# Nanobody mutations against an acyl carrier protein

Target, an acyl carrier protein from Alphaproteobacteria: MEQMAEGIDPATLDRLLDLVAKEGMVEREKLKPDATFEELGIQSADMVVVLMAIEEEFGVYIPVDGDLADAETVGDFLKVLAARMKEDAA

Starting nanobody, numbered sequentially along the chain: EVQLVESGGGVVQPGGSLRLSCAASGFTFSRYSMYWYRQAAGIERELIASITFNDGTWYVDSVKGRFTISRDNSENTMYLQMNSLRAEDTGLYYCAKRRPYSIVDPSDPDERFYWGQGTLVTVSS

Here is the predicted structure of the unmutated complex.
């Protein structure tokens, strides 16, 4: 199984997607790169909870009104997150 | 055992102010994000503000500029300062903390959180 881990290792990506599925209240298998948050039924308030959970689990802070404001798909979201994880490497 | 206790609710006229408190215990408060939800009669709970453990904040548009969330980690307490209150702000206000997702049924949004019992805010003219 090959992951499109653009800056995110496969084990971390797996934990991340599980967290997104549970906190976003969607089935994990529906989190495909081209799926939009609108199609998944993830509202902006749910995305806030997802981001706060990510910060708790991974220590990565993502402002809602930054690069994420233009993210429409799961793939877009993962790119923003990967970029922030790379920036937070000490 | 995680416990969350809200206080500070009451009756206030439109344009007035209230400050809500959420006293937390049973977990390392400084390591977790905290949330304020409110519930008007006949409506599901609505997330209105949140604060990360690094003091990042978020507000729903209907309260932005009027409400301010804050935390005091030395007192294990989160606050919600509510200014310019309106009738539509009437409701039961809950603080919340995220539960471990390994034991959560993802189809029930209430199971994602530990909840307090709520504090009632009534804005009446």
């Amino acid at each position: 199984m090959e992951q499109m881990a653009e800056g995110i290792d496969p084990a971390t990506l797996d934990r991340l997607l599980d967290l997104v599925a549970k906190e976003g209240m969607v089935e994990r298998e529906k989190l495909k790169p081209d799926a939009t948050f609108e199609e998944l039924g993830i509202q902006s308030a749910d995305m806030v909870v997802v981001l706060m959970a990510i910060e708790e689990e991974f220590g990565v802070y993502i402002p809602v009104d930054g690069d994420l404001a233009d993210a429409e798909t799961v793939g877009d979201f993962l790119k923003v997150l990967a970029a922030r994880m790379k920036e937070d490497a000490a | 055992e995680v416990q969350l206790v809200e206080s500070g609710g009451g009756v206030v006229q439109p344009g007035g102010s209230l400050r809500l408190s959420c006293a937390a215990s049973g977990f390392t408060f400084s390591r977790y994000s905290m949330y304020w939800y409110r519930q008007a009669a006949g409506i599901e709970r609505e997330l209105i503000a949140s604060i990360t453990f690094n003091d990042g904040t978020w507000y729903v548009d209907s309260v932005k500029g009027r409400f301010t969330i804050s935390r005091d980690n030395s007192e294990n307490t989160m606050y919600l300062q509510m200014n310019s209150l309106r009738a539509e702000d009437t409701g039961l206000y809950y603080c919340a903390k995220r539960r471990p997702y390994s034991i959560v049924d993802p189809s029930d949004p209430d199971e994602r959180f530990y909840w307090g019992q709520g504090t009632l805010v009534t804005v009446s003219s």

All structures and effects on binding come from a prediction model's assessment of the interface, not from measurement.

## N54H

In the binder's CDR2, Asn54 hydrogen-bonds to target Glu55. What happens with histidine in its place?

Prediction: The mutant scores about level with the starting design, which remains the running best. His54 also bonds to Glu55, so the two polar side chains seem to do the same job.

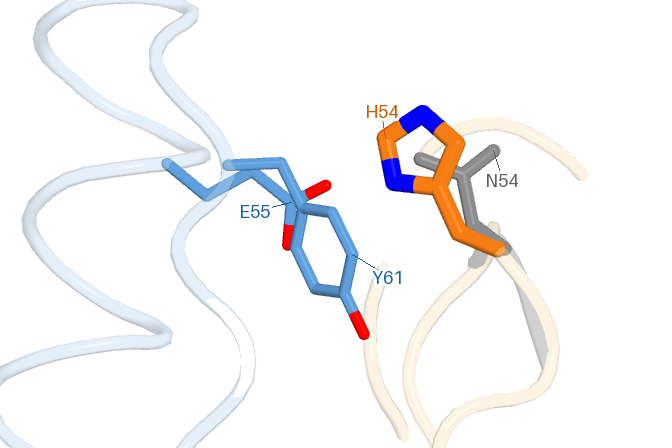
N54H near target Glu55 and Tyr61, with the old side chain gray, the new one orange and target residues blue. Dashes in these pictures mark polar contacts in a single prediction; the text counts only contacts that most of the models share.

## S50Y/P109V

Binder Ser50 in CDR2 rests against target Met52, and Pro109 in CDR3 against target Met25. How do tyrosine and valine fare?

Prediction: The effect is strongly negative, and the model cannot place the binder reliably. Tyrosine may crowd the surface around Met52, but neither mutation is tested alone.

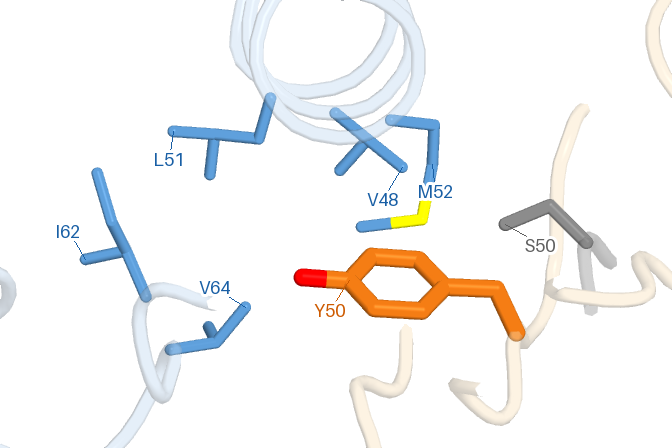
S50Y with target Val48, Leu51, Met52, Ile62 and Val64.

## S50E

What if only binder Ser50 changes, putting glutamate beside target Met52?

Prediction: Computed affinity decreases sharply, again without a dependable pose. A larger, charged side chain probably fits poorly against this nonpolar patch, and both substitutions at position 50 are consistent with limited room.

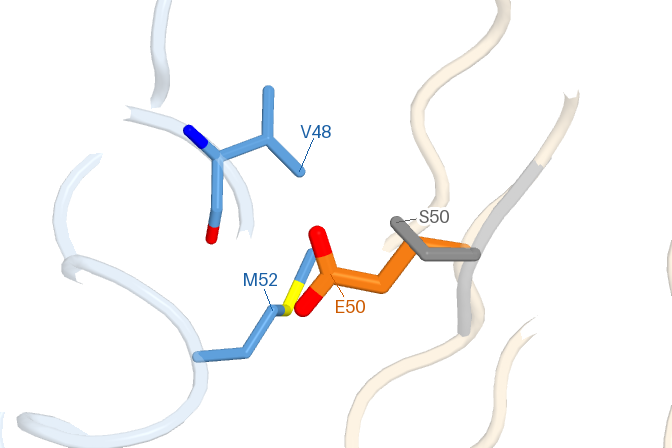
S50E overlaid on the earlier pose, with target Val48 and Met52.

## T52S/N54S

Binder Thr52 touches target Met52, Glu55 and Tyr61, while Asn54 hydrogen-bonds to that same glutamate. What does shrinking both to serine do?

Prediction: The effect is positive, and this mutant becomes the running best. Ser52 still meets Met52 and Tyr61 but leaves Glu55, to which Ser54 keeps a hydrogen bond. Smaller side chains may let CDR2 settle more comfortably, though the gain cannot be assigned to either mutation.

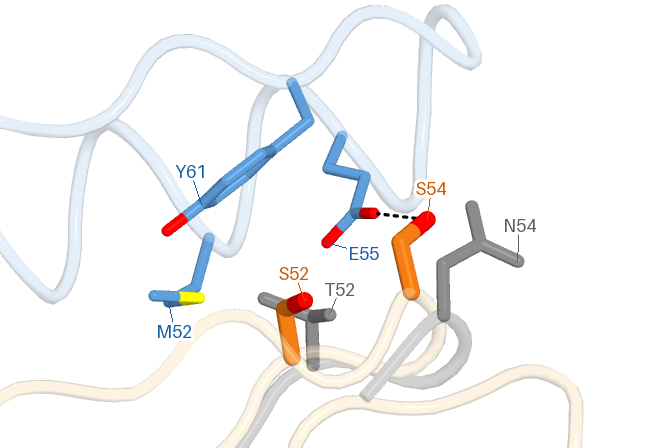
T52S/N54S with target Met52, Glu55 and Tyr61.

## F53K

Between the new serines, binder Phe53 lies against target Glu55 and Glu56. How does lysine compare?

Prediction: It scores above the running best, so F53K is carried forward. Lys53 contacts Glu55 without a modelled salt bridge. A flexible, positive side chain plausibly suits this acidic stretch of helix better than an aromatic ring.

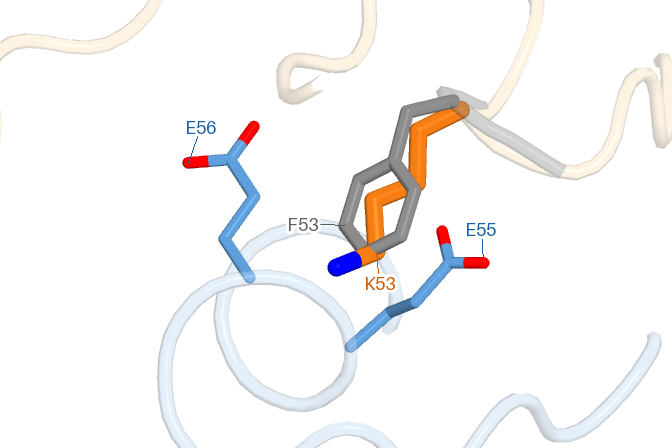
F53K beside target Glu55 and Glu56.

## S52R

Binder Ser52 sits against target Met52 and Tyr61. What follows from making it arginine?

Prediction: Modelled affinity decreases, and serine stays. Arg52 retains both contacts, adding a salt bridge to target Glu55 and a hydrogen bond to the backbone of target Ile62. These gains do not explain the decline; accommodating the long side chain may cost more than they return.

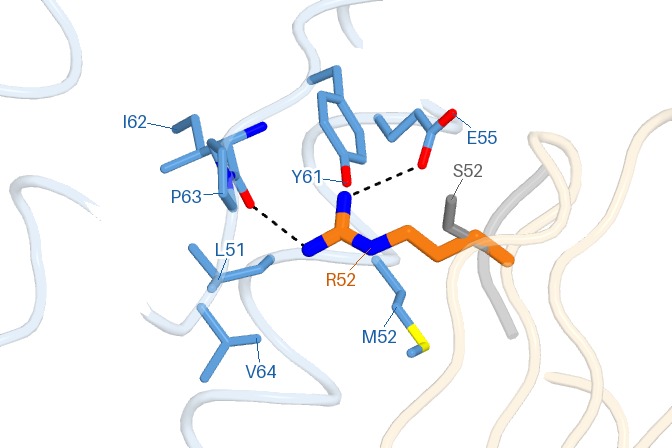
S52R among target Leu51, Met52, Glu55, Tyr61, Ile62, Pro63 and Val64.

## I103Y/V104L

In the binder's CDR3, Ile103 grazes target Lys22 and Val104 packs against it. Do tyrosine and leucine change the picture?

Prediction: The effect is roughly neutral, and neither mutation is kept. Tyr103 now leans on Lys22, while Leu104 has no consistent target partner. One contact may simply replace the other.

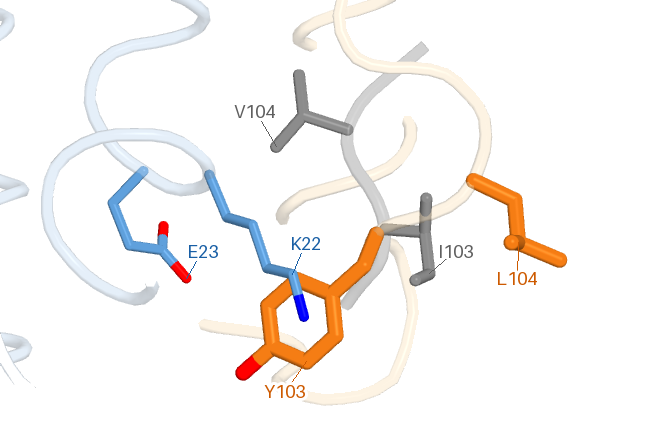
I103Y/V104L near target Lys22 and Glu23, with the old binder overlaid on the new pose.

## S52Y/G56S

Binder Ser52 contacts target Met52 and Tyr61, and nearby Gly56 just brushes that tyrosine. What happens when both CDR2 residues grow?

Prediction: The mutant scores far below the running best and has no trustworthy pose. An oversized ring at position 52 would fit the arginine result, although losing Gly56 could also contribute.

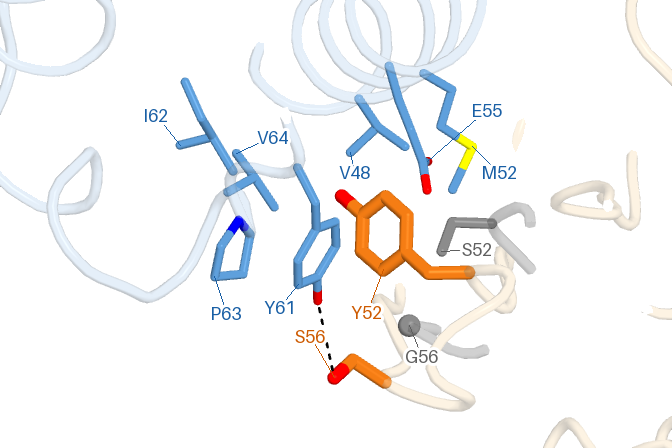
S52Y/G56S with target residues including Met52, Glu55 and Tyr61.

## S52K

How does lysine alone do in place of binder Ser52, next to target Met52 and Tyr61?

Prediction: Expected affinity decreases steeply. The model finds no convincing placement, so new contacts cannot be read. Every mutant with a large residue here loses ground, suggesting that size matters more than a charge complementary to target Glu55.

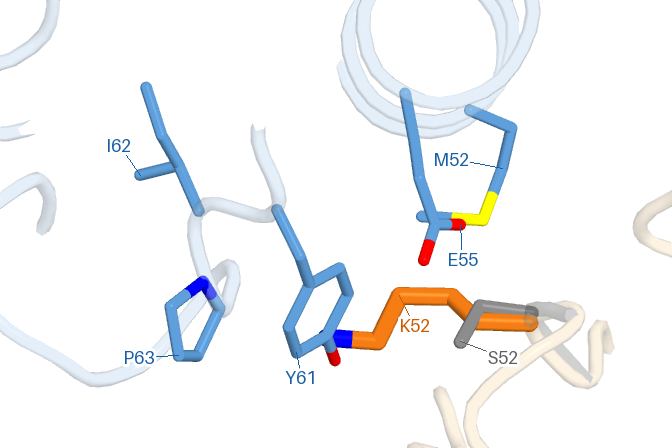
S52K overlaid on the earlier pose, with target Met52, Glu55, Tyr61, Ile62 and Pro63.

## G56L

Binder Gly56 makes only glancing contact with target Tyr61. What does a leucine side chain bring?

Prediction: The effect is negative, so glycine remains. Leu56 packs against Tyr61, but binder Ser52 loses that ring, and framework Leu47 loses target Val48. The added bulk may shift the binder, or the loop may need glycine's backbone freedom.

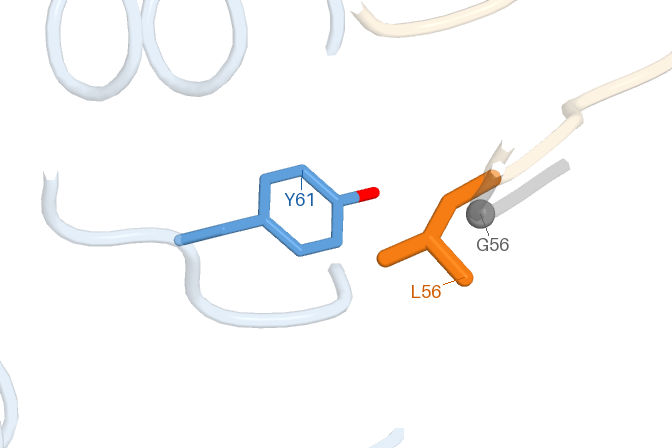
G56L beside target Tyr61.

## R98I

Arg98 in the binder's CDR3 forms salt bridges with target Glu23, Glu56 and Glu57 and touches Ala53. What is the effect of isoleucine?

Prediction: There is a large decrease in computed affinity. Ile98 contacts target Val49 and Ala53, but all the arginine's salt bridges disappear. Nonpolar packing apparently cannot replace a positive charge amid these clustered glutamates.

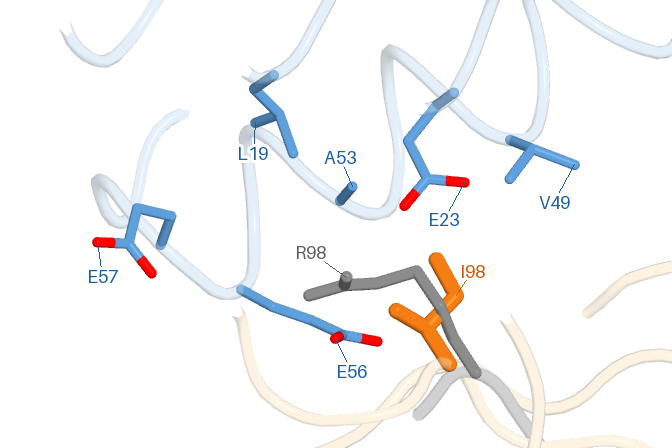
R98I with target Leu19, Glu23, Val49, Ala53, Glu56 and Glu57.

## Y35E/T57Y

Binder Tyr35 in CDR1 covers target Val49 and Met52, while Thr57 in CDR2 scarcely reaches target Tyr61. How does the double mutant score?

Prediction: It lands far below the running best. Glu35 only skims Met52, and Tyr57 finds no stable contact. Binder Phe113 also loses Val49, while Trp58 gains target Ser44. Replacing an aromatic ring with a charge on a hydrophobic surface is the likelier cause, but the mutations are not separated.

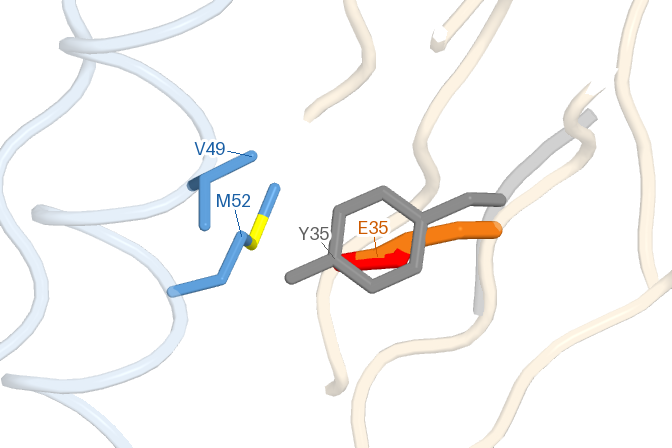
Y35E beside target Val49 and Met52.

## R112Y

In the running best, CDR3 Arg112 rests on target Met25 and holds target Glu23 through a salt bridge and a hydrogen bond to its backbone. What changes with tyrosine?

Prediction: The effect is negative, and arginine is retained. Tyr112 preserves only the Met25 contact, which suggests that the polar interactions are part of arginine's value here.

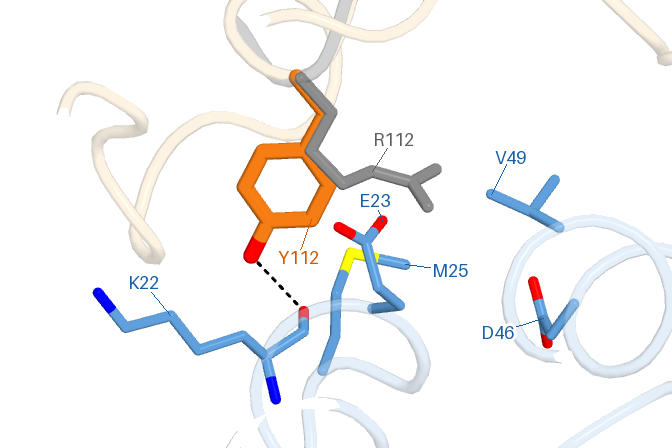
R112Y with target Lys22, Glu23, Met25, Asp46 and Val49.

## Y101G

Binder Tyr101 in CDR3 contacts target Leu19 and Lys22 in the starting design, but in the running best it merely grazes target Glu57. What if its side chain is removed?

Prediction: Modelled affinity increases, making this the new running best. Binder Gly101 and Arg99 both form backbone hydrogen bonds to Lys22, and binder Arg112 moves its salt bridge from target Glu23 to Asp46. Glycine probably lets the loop adopt a better-fitting shape, despite bringing binder Arg98 near the like charge of Lys22.

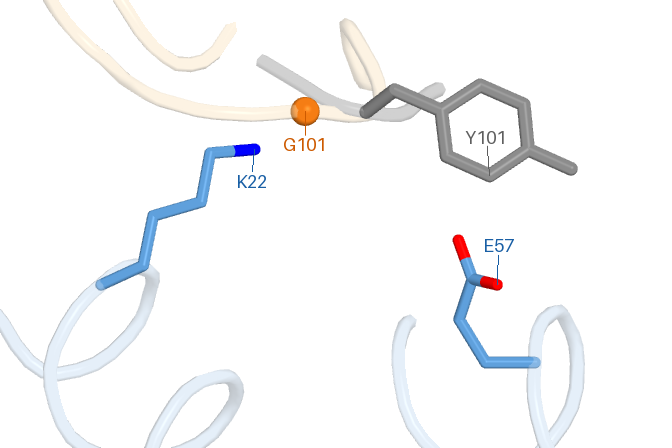
Y101G with target Lys22 and Glu57.

## G101P

Binder Gly101 now bonds through its backbone to target Lys22. How does proline behave here?

Prediction: The mutant scores below the running best. Pro101 touches target Leu19, but the backbone bonds from binder positions 99 and 101 to Lys22 vanish, as does Arg112's packing against target Glu23. Binder Arg98 is no longer close to Lys22, evidently too little compensation. Proline is rigid and lacks a backbone NH, which likely disrupts the arrangement glycine allows.

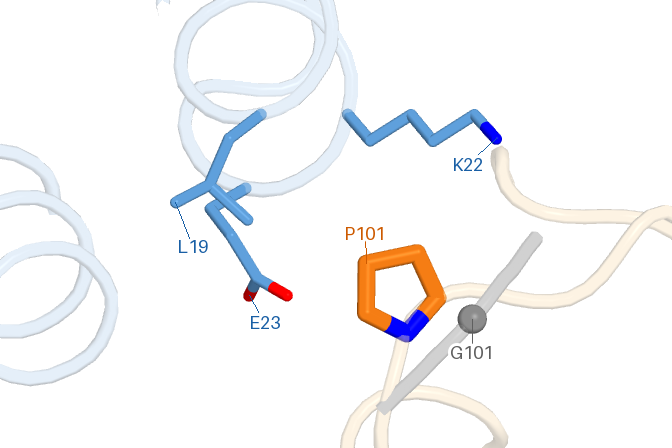
G101P near target Leu19, Lys22 and Glu23.

## G56I

Binder Gly56 lies at the fringe of target Tyr61. What does branched isoleucine do there?

Prediction: Expected affinity decreases, leaving the running best unchanged. Ile56 meets Tyr61, but binder Ser52 loses it, and Lys53 and Ser54 lose their backbone hydrogen bonds to target Glu55. As with leucine, a local contact seems to come at the expense of the wider fit.

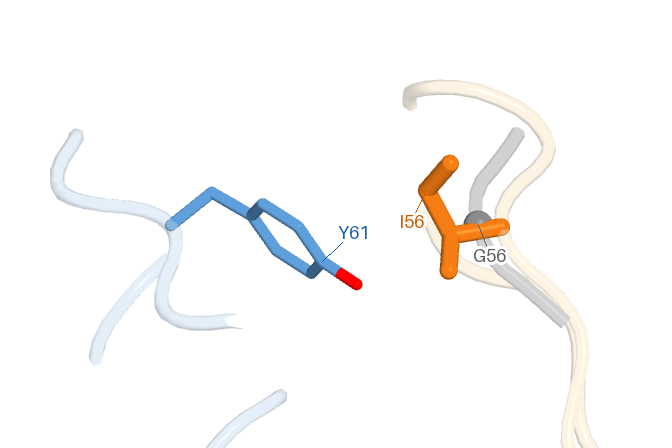
G56I beside target Tyr61.

## T52S/F53K/N54S/Y101G

The overall best design carries these four mutations. It scores far above the starting design, and its interface is predicted with confidence.

Its sequence: EVQLVESGGGVVQPGGSLRLSCAASGFTFSRYSMYWYRQAAGIERELIASISKSDGTWYVDSVKGRFTISRDNSENTMYLQMNSLRAEDTGLYYCAKRRPGSIVDPSDPDERFYWGQGTLVTVSS

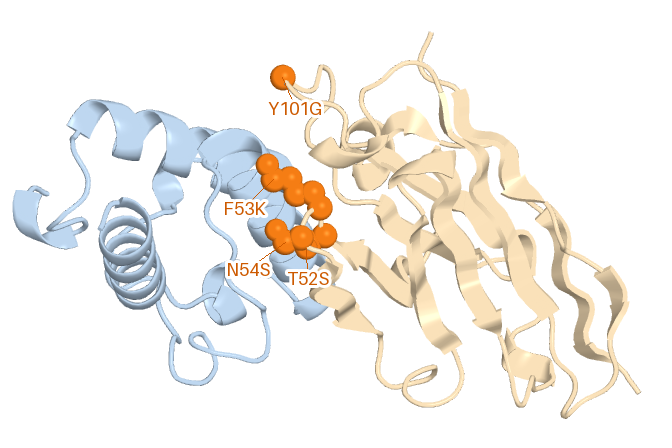
The whole complex, with the target pale blue, the binder pale orange and the T52S/F53K/N54S/Y101G positions as orange spheres.

## What this target wants from a binder

The predictions favor hydrophobic cover for the target helix bearing Ala45, Val48, Val49 and Met52, supplied by binder Tyr35, Leu47, Trp58 and Phe113. Of these, only Tyr35 is mutated, and only alongside another change.

At the acidic patches, they favor positive side chains: binder Arg98 among target Glu23, Glu56 and Glu57, Arg112 by target Glu23 and Asp46, and Lys53 by target Glu55. Small residues are preferred at several loop positions, with serine at binder 50, 52 and 54 and glycine at 56 and 101, probably helping the binder's backbone reach target Glu55 and Lys22.

The changes to avoid, by these predictions, are bulk at binder positions 50, 52 and 56, proline at 101, loss of the arginine at 98 or 112, and probably an acidic residue at 35.